The target is a bacterial HTH cro/C1-type domain-containing protein.

Target sequence: MLFRRIRDLREDKDLNQSAIAGYLGIDQSTYSGYELGKVNVPIEALMKLADFHAVSLDYLTGRTNVKQAYPKE

Starting antibody Fv: VH: EVQLVQSGAEVKKPGSSVKVSCKASGYTKPPNLISWVRQAPGQGLEWMGEILSKVGFAYYAQKFQGRVTITADESTSTAYMELSSLRSEDTAVYYCARRNLTRRRSTYWGQGTLVTVSS VL: NFMLTQPHSVSESPGKTVTISCTRSSGSINSYPIQWYQQRPGSAPTTVIYRTSNRPSGVPDRFSGSIDSSSNSASLTISGLKTEDEADYYCQSRDDYNTPVVFGGGTKLTVL

The two are predicted to dock like this:
């Protein structure tokens, strides 16, 4: 359950783990667990991360190399 | 080129509050990270806190927690830092600094705002 | 928390090369990128290096940044020193914990 792009997108923005954890409303240690693949990432957290980084869920989870999200219905 | 223009110098009494503004001239595409850094006379740079402007989430140095509030208004490209319960040791030049999170990730600095706290 | 330690001052002659060090006290220097800021007397800081080794537009290529993992340090190197390089220089980095942004204590560069 490792989603490498979660860490890669944060590091590309040079943001602290604590900043993203605060955005998600969780402890930094829980967020670190997401990045390391030690804690299952709730779908709600994945959606917030996709919104924060302005990428599709498919990109965030490694199912595509296309960043752009599908249009909302 | 982006320029950050800060509000003018202020003279304050102990126990009062100060609010410094920082406006980006020209368009700056969100998201941006806006930081506040102060420098007491003859001293180094001290980070106070930062805000993720698009999200509105602010994060503060422990030393200032409870006394500082950082806000941003994306519609005017302006960030604010308010410091309360001022003391003489809060006399410093206060800088805003801004970094785009996705493009040209260099940090741009405002000109600084002198805040003098005296009785 | 961690500290970034810089020499208090360095000096060198015009045309020569100077290196300013920035040593991280705990955690890896590689964990977060390093910024370098120049501050001339009476002026606001300006960025000379971001993300460890990148120069902003308008910064001469005689400014370079590097990392040495074995000493857990970053360096700002200024070649072809000019008198206008005389300034205070600060390094800056981050971590994941309580005080996420740290500046070095600053280095006064004198160009003799």
């Amino acid at each position: 359950m490792l989603f490498r792009r979660i860490r890669d997108l944060r590091e590309d923005k040079d943001l602290n783990q604590s900043a993203i954890a605060g955005y998600l409303g969780i402890d930094q240690s829980t967020y670190s667990g997401y990045e390391l693949g030690k804690v299952n990432v709730p779908i709600e957290a994945l959606m917030k991360l996709a919104d924060f980084h302005a990428v599709s869920l498919d990109y965030l989870t490694g199912r595509t190399n296309v960043k752009q999200a599908y249009p909302k219905e | 080129e982006v320029q950050l223009v800060q509000s003018g110098a202020e003279v304050k009494k102990p126990g009062s509050s100060v609010k410094v503004s920082c406006k980006a001239s020209g368009y700056t595409k969100p998201p941006n990270l806006i930081s506040w850094v102060r420098q007491a006379p003859g001293q180094g740079l001290e980070w106070m806190g930062e805000i993720l402007s698009k999200v509105g989430f602010a994060y503060y140095a422990q030393k200032f927690q409870g006394r500082v509030t950082i806000t941003a208004d994306e519609s005017t490209s302006t960030a604010y830092m308010e410091l309360s319960s001022l003391r003489s040791e809060d006399t410093a030049v206060y800088y805003c600094a801004r970094r785009n999170l996705t493009r040209r990730r260099s940090t741009y600095w405002g000109q600084g705002t002198l805040v003098t706290v005296s009785s | 928390n961690f500290m970034l330690t810089q020499p208090h001052s360095v000096s060198e002659s015009p045309g020569k090369t100077v290196t300013i060090s920035c040593t991280r006290s705990s955690g890896s220097i590689n964990s977060y990128p390093i910024q370098w800021y120049q501050q001339r007397p009476g002026s606001a800081p300006t960025t000379v290096i971001y993300r460890t080794s990148n120069r902003p537009s308008g910064v001469p290529d005689r400014f370079s940044g590097s990392i040495d993992s074995s000493s857990n340090s970053a360096s700002l190197t200024i070649s072809g020193l000019k008198t206008e390089d005389e300034a205070d220089y600060y390094c800056q980095s981050r971590d994941d914990y309580n005080t996420p942004v740290v500046f070095g204590g600053g280095t006064k560069l004198t160009v003799l």

All structures and binding changes described here are computed predictions, not laboratory measurements.

The first mutant, VL Y97K in CDR-L3 (numbered sequentially along each chain), is predicted to bind much more tightly than the starting design. VL Tyr97 only grazes target Ser18 and Gln28, and the lysine makes no lasting contact, so the gain may come from removing a poorly placed ring. This mutant becomes the template, the best design so far, on which further mutations are made.

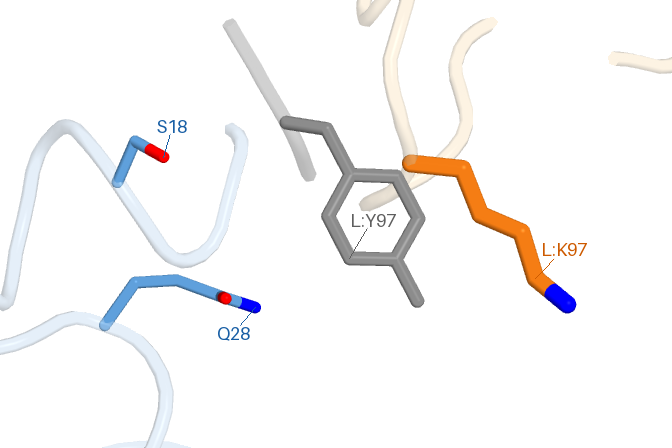
VL Y97K is shown with the old side chain in gray, the new one in orange, and target Ser18 and Gln28 in blue. Dashes in these pictures mark polar contacts in a single prediction; some don't hold up in repeat predictions, and the text doesn't count them.

VL P33K, in CDR-L1, is predicted to boost binding. The lysine rests against target Asp14 as the proline did and adds a hydrogen bond to it through the binder's backbone, plausibly using the amide hydrogen that proline lacks. VL Arg51 gains a hydrogen bond to the backbone of target Asp12, while VH Arg105 stops packing against that residue. The mutation joins the template.

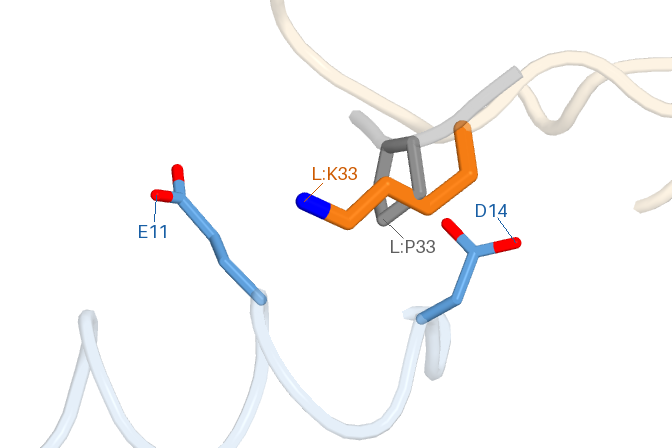
VL P33K is shown with target Glu11 and Asp14.

VL D96K, in CDR-L3, gives a much poorer predicted binder. The lysine still packs against target Gln17 but brings a positive charge near target Arg7. Although new backbone hydrogen bonds form with target Gln17 and Ser18, VL Tyr32 loses its contacts with target Arg10 and Asn16. Repulsion and the disturbance of CDR-L1 may both contribute, and the template keeps its aspartate.

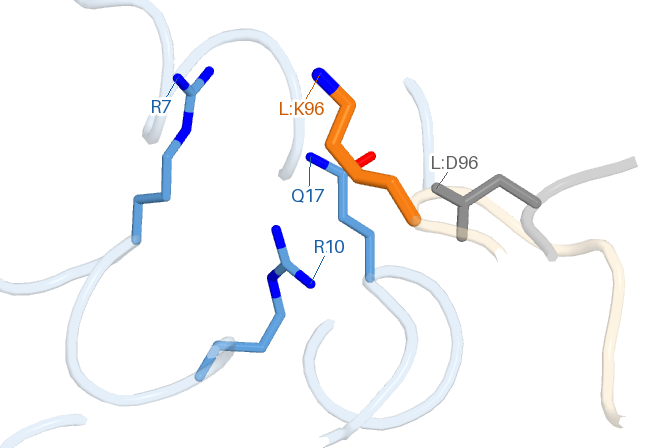
VL D96K is shown with target Arg7, Arg10 and Gln17, with the old binder laid onto the new pose.

The CDR-L1 mutant VL Y32M is predicted to bind more weakly. The tyrosine hydrogen-bonds to target Arg10 and lies against Asn16, whereas methionine, which has no hydroxyl, settles against target Asp14 and Leu15. VL Arg94 and Asp95 also lose their hydrogen bonds to target Asn16. Gains elsewhere, including a salt bridge from VL Asp96 to target Arg10, apparently do not compensate, and the mutation is dropped.

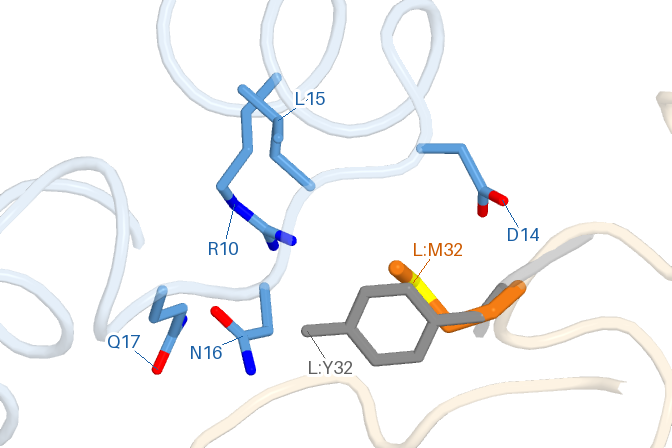
VL Y32M is shown with target Arg10 and Asp14 through Gln17.

VL N98D, in CDR-L3, is predicted to be harmless, leaving binding about the same. Neither the amide nor the acid makes a stable contact with the target, which may be why the added charge matters little. The template is unchanged.

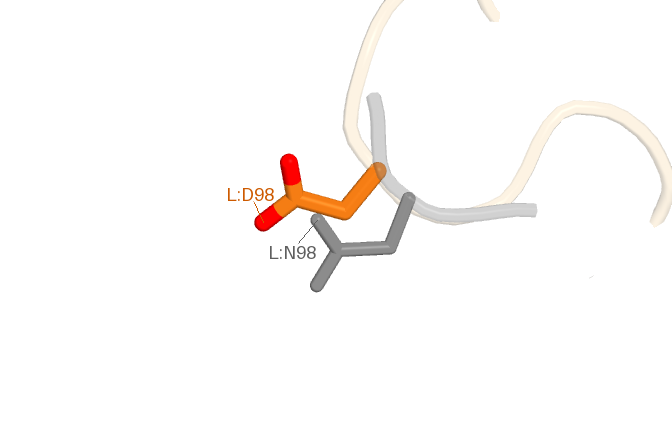
VL N98D is shown with no target residue close enough to be drawn.

VL Y32A is predicted to diminish binding sharply. Alanine loses the tyrosine's contacts with target Arg10 and Asn16 and makes no lasting ones of its own. VL Arg94 and Pro100 also lose contacts with target Asn16, while VL Asp96 pairs with target Arg10 but sits near the like-charged Glu11. The ring therefore seems to help position CDR-L3, and it is retained.

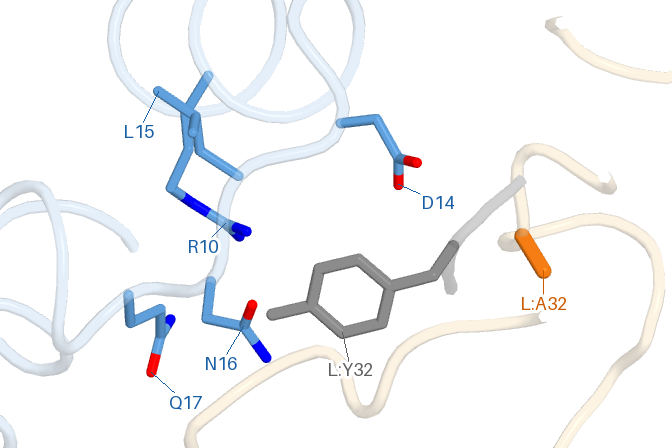
VL Y32A is shown with target Arg10 and Asp14 through Gln17.

With VH R105K, in CDR-H3, the antibody is predicted to bind worse. Both side chains form a salt bridge with target Asp12 and a hydrogen bond to its backbone, so the contacts do not explain the difference. The arginine stays.

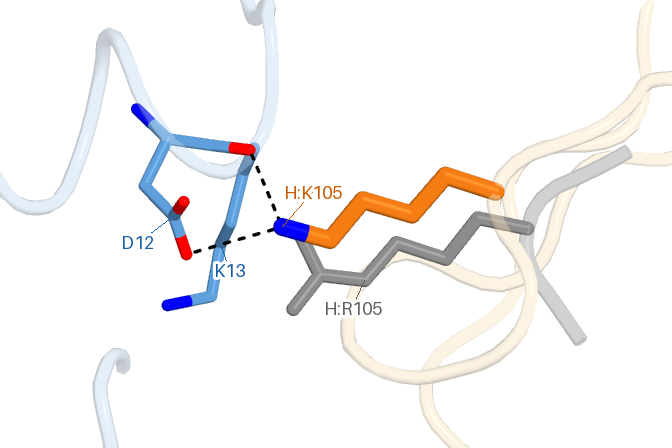
VH R105K is shown with target Asp12 and Lys13.

VL Y32N is predicted to be very harmful. Asparagine can form hydrogen bonds, but it is probably too short to replace the tyrosine against target Arg10 and Asn16, and it holds no contact with the target. VL Arg94 loses its packing against target Asp14 and Asn16, and VL Asp96 again lies by target Arg10 and Glu11. Polarity alone appears insufficient here, and the mutant is set aside.

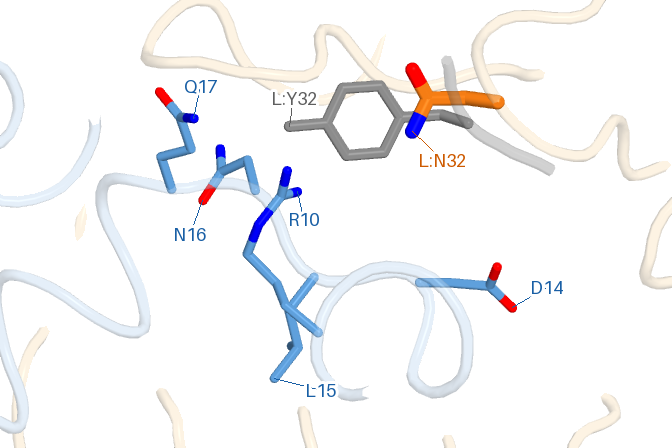
VL Y32N is shown with target Arg10 and Asp14 through Gln17.

The mutant combining VH K54F and VH F57Y, both in CDR-H2, is a better predicted binder. VH Lys54 has no stable contact, whereas the phenylalanine packs against target Phe52. At VH position 57, the ring's contacts move from target Ala19 and Gly22 to Gly22 and Tyr23. VH Leu52 takes over from VH Leu33 against target Leu15, and VL Tyr32 gains a hydrogen bond to the backbone of target Gln17. Fuller coverage of the target's aromatic patch is a plausible cause, although neither mutation is tested alone. Both enter the template.

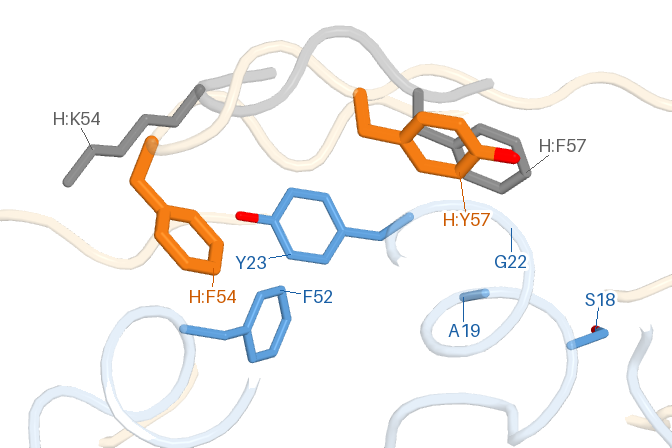
VH K54F and VH F57Y are shown with target Ser18, Ala19, Gly22, Tyr23 and Phe52.

VL D96E is predicted to bind more weakly than this new template. Glutamate preserves the charge and the hydrogen bonds to the backbone of target Gln17 and Ser18, but packs against Asn16 and Gln17 instead of Gln17 and Gln28. VL Tyr32 loses its bond to target Gln17, and VH Val55 loses contact with target Phe52. The extra methylene may spoil a close fit, and the mutation is not kept.

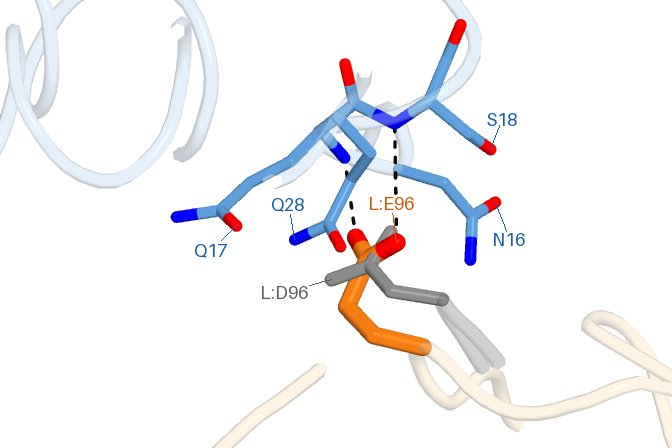
VL D96E is shown with target Asn16, Gln17, Ser18 and Gln28.

The charge reversal VL D95K, in CDR-L3, is predicted to diminish binding. Either residue hydrogen-bonds to target Asn16 through its own backbone, and VL Pro100 even gains packing against that asparagine. The contacts offer no clear reason for the loss, and the template stands.

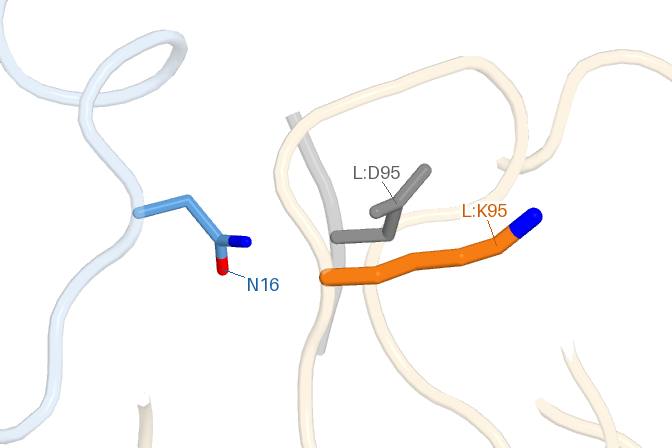
VL D95K is shown with target Asn16.

Together, VL Y32V and VL D95E give a poorer predicted binder. Valine loses the tyrosine's contacts with target Asn16 and Gln17, and the glutamate only brushes Asn16, without the aspartate's backbone hydrogen bond. VL Arg94 also lets go of target Asn16. The weakened network around this residue is a likely cause, but the two mutations cannot be separated, and neither is carried forward.

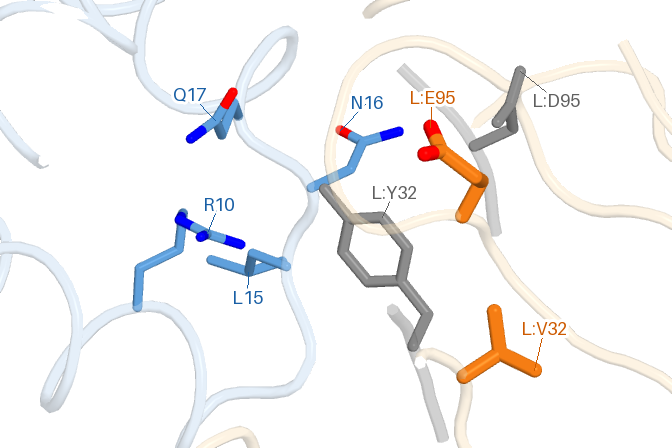
VL Y32V and VL D95E are shown with target Arg10, Leu15, Asn16 and Gln17.

The CDR-H3 mutant VH R99Y is predicted to bind far worse. Arginine hydrogen-bonds to the backbone of target Lys13 and Asp14, whereas tyrosine bonds only to Asp14. VH Arg105 also loses its salt bridge and hydrogen bond with target Asp12. A target helix ends here, and its exposed carbonyls probably suit a positive group with several donors better than a single hydroxyl. The template keeps the arginine.

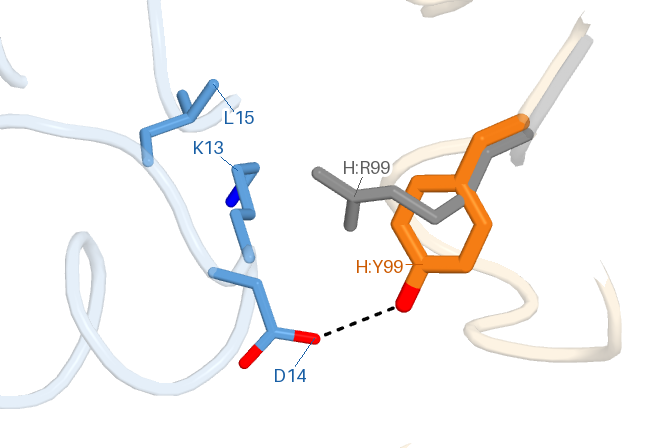
VH R99Y is shown with target Lys13, Asp14 and Leu15.

VH L52W, in CDR-H2, leaves predicted binding about the same. Tryptophan keeps the leucine's contacts with target Leu15 and Phe52 and extends to Ala19, Ile20 and Tyr23. This hydrophobic surface seems to have room for a larger side chain, but the added contact brings no evident benefit, and the leucine remains.

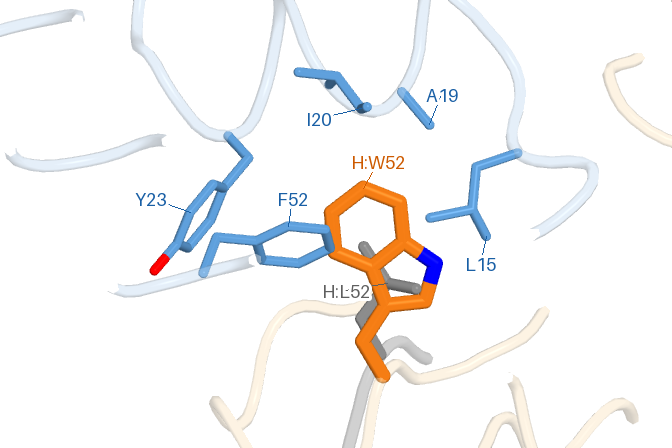
VH L52W is shown with target Leu15, Ala19, Ile20, Tyr23 and Phe52.

VH R105K, now made on the template carrying VH K54F and F57Y, is predicted to be harmless, with no clear change in binding. Lysine again reproduces the arginine's salt bridge and hydrogen bond with target Asp12. Its earlier penalty may reflect the different background or variation between predictions. The mutation is not adopted.

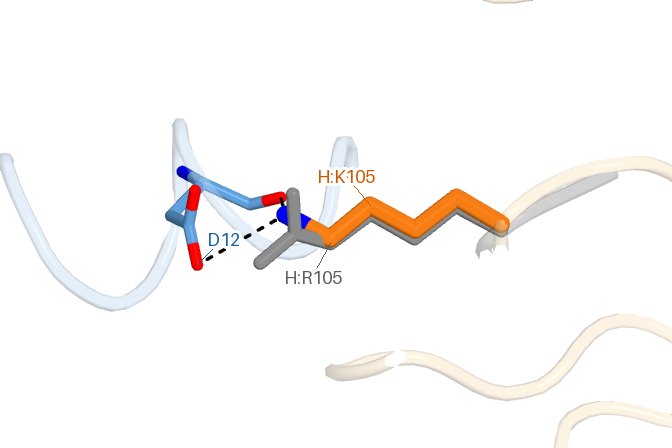
VH R105K is shown with target Asp12.

Pairing VH V55Y in CDR-H2 with VL Y32S in CDR-L1 is predicted to be very harmful. VH Tyr55 meets target Tyr23 and Phe52 as the valine did, but VL Ser32 loses the contacts with target Asn16 and Gln17. The antibody shifts on the target, separating VH Leu52 from target Leu15 and VH Phe54 from target Phe52. The result resembles other replacements of VL Tyr32, although the VH mutation may contribute too. Both are dropped.

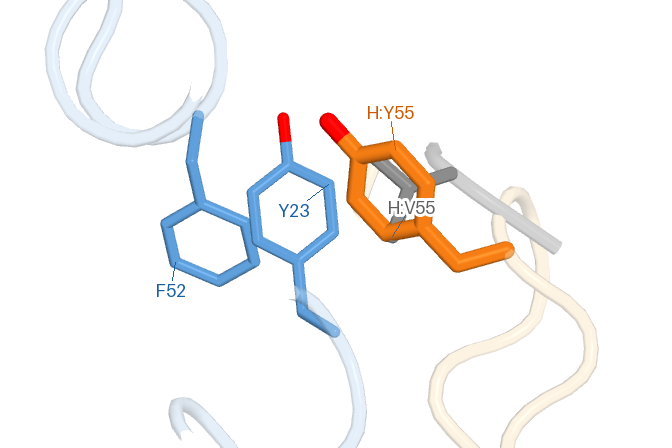
VH V55Y is shown with target Tyr23 and Phe52.

VL P100Y, in CDR-L3, is predicted to bind much more weakly. The proline's backbone hydrogen-bonds to target Asn16, while the tyrosine makes no lasting contact. The binding pose changes, and despite some new VH contacts, VH Leu52, Val55 and Tyr59 lose their packing against target Leu15, Phe52 and Ala19, respectively. The compact, rigid proline may hold the loop in the shape that receives target Asn16, and it is retained.

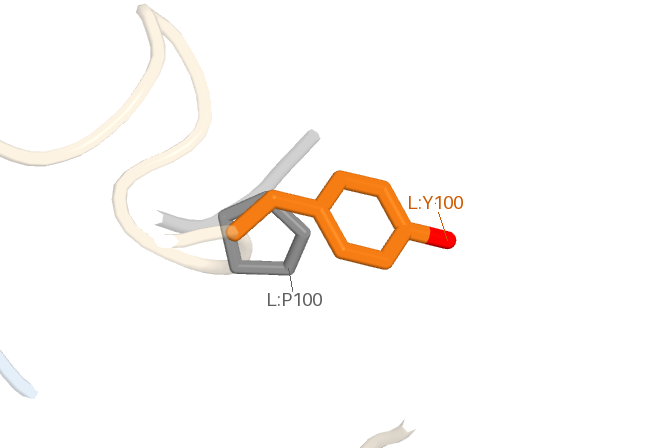
VL P100Y is shown with the old binder laid onto the new pose and no target residue close enough to be drawn.

VH T102I, in CDR-H3, is predicted to be neutral for binding. Threonine and isoleucine both only skim target Lys13, so the more hydrophobic side chain probably finds little surface to bury. The template is unchanged.

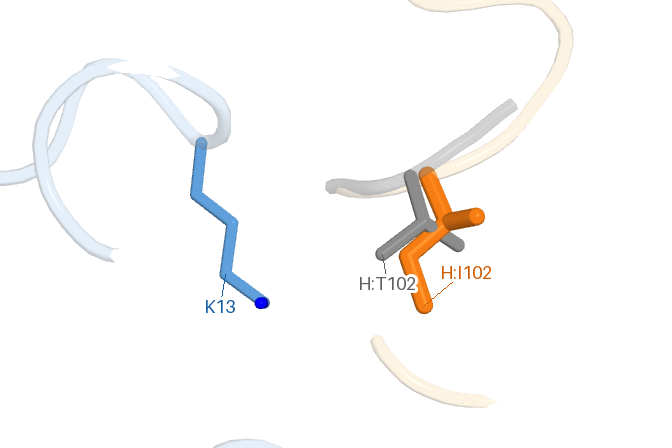
VH T102I is shown with target Lys13.

The best design overall carries VH K54F, VH F57Y, VL P33K and VL Y97K. It is predicted to bind much more tightly than the starting antibody, and its interface is modelled with confidence.

Final sequence: VH: EVQLVQSGAEVKKPGSSVKVSCKASGYTKPPNLISWVRQAPGQGLEWMGEILSFVGYAYYAQKFQGRVTITADESTSTAYMELSSLRSEDTAVYYCARRNLTRRRSTYWGQGTLVTVSS VL: NFMLTQPHSVSESPGKTVTISCTRSSGSINSYKIQWYQQRPGSAPTTVIYRTSNRPSGVPDRFSGSIDSSSNSASLTISGLKTEDEADYYCQSRDDKNTPVVFGGGTKLTVL

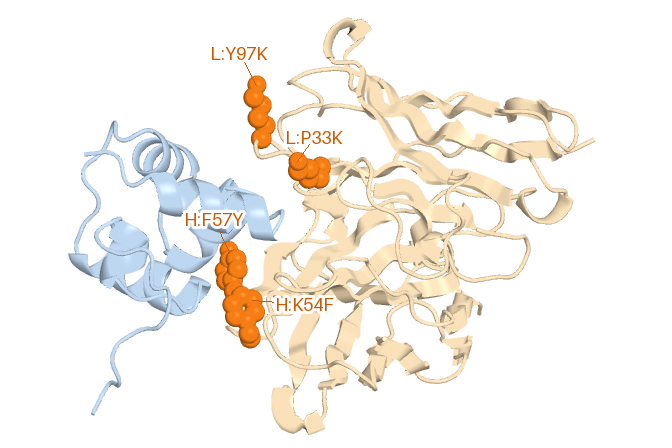
The final complex is shown with the target in pale blue, the binder in pale orange, and the side chains that differ from the start as orange spheres.

The predictions favor a binder that surrounds the target's Asp14 to Asn16 loop with well-placed polar contacts. VL Tyr32, Arg94 and the backbones of VL Asp95 and Pro100 converge on target Asn16, while VL Asp96 bonds to the target backbone just beyond it. Every mutant lacking VL Tyr32 is a poorer predicted binder, aspartate is preferred at VL positions 95 and 96, and proline is preferred to tyrosine at VL position 100. Lysine is favored over the starting residues at VL positions 33 and 97.

Around target Asp12 to Asp14, the predictions favor positively charged hydrogen-bond donors, supplied by VH Arg99, VH Arg105 and VL Arg51. The nonpolar surface formed by target Leu15, Tyr23 and Phe52 suits hydrophobic or aromatic side chains at VH positions 52, 54, 55 and 57, although extra bulk alone brings no predicted gain. The changes to avoid are removing the ring at VL position 32, reversing the charge at VL position 95 or 96, lengthening VL Asp96, and putting tyrosine in place of VH Arg99 or VL Pro100.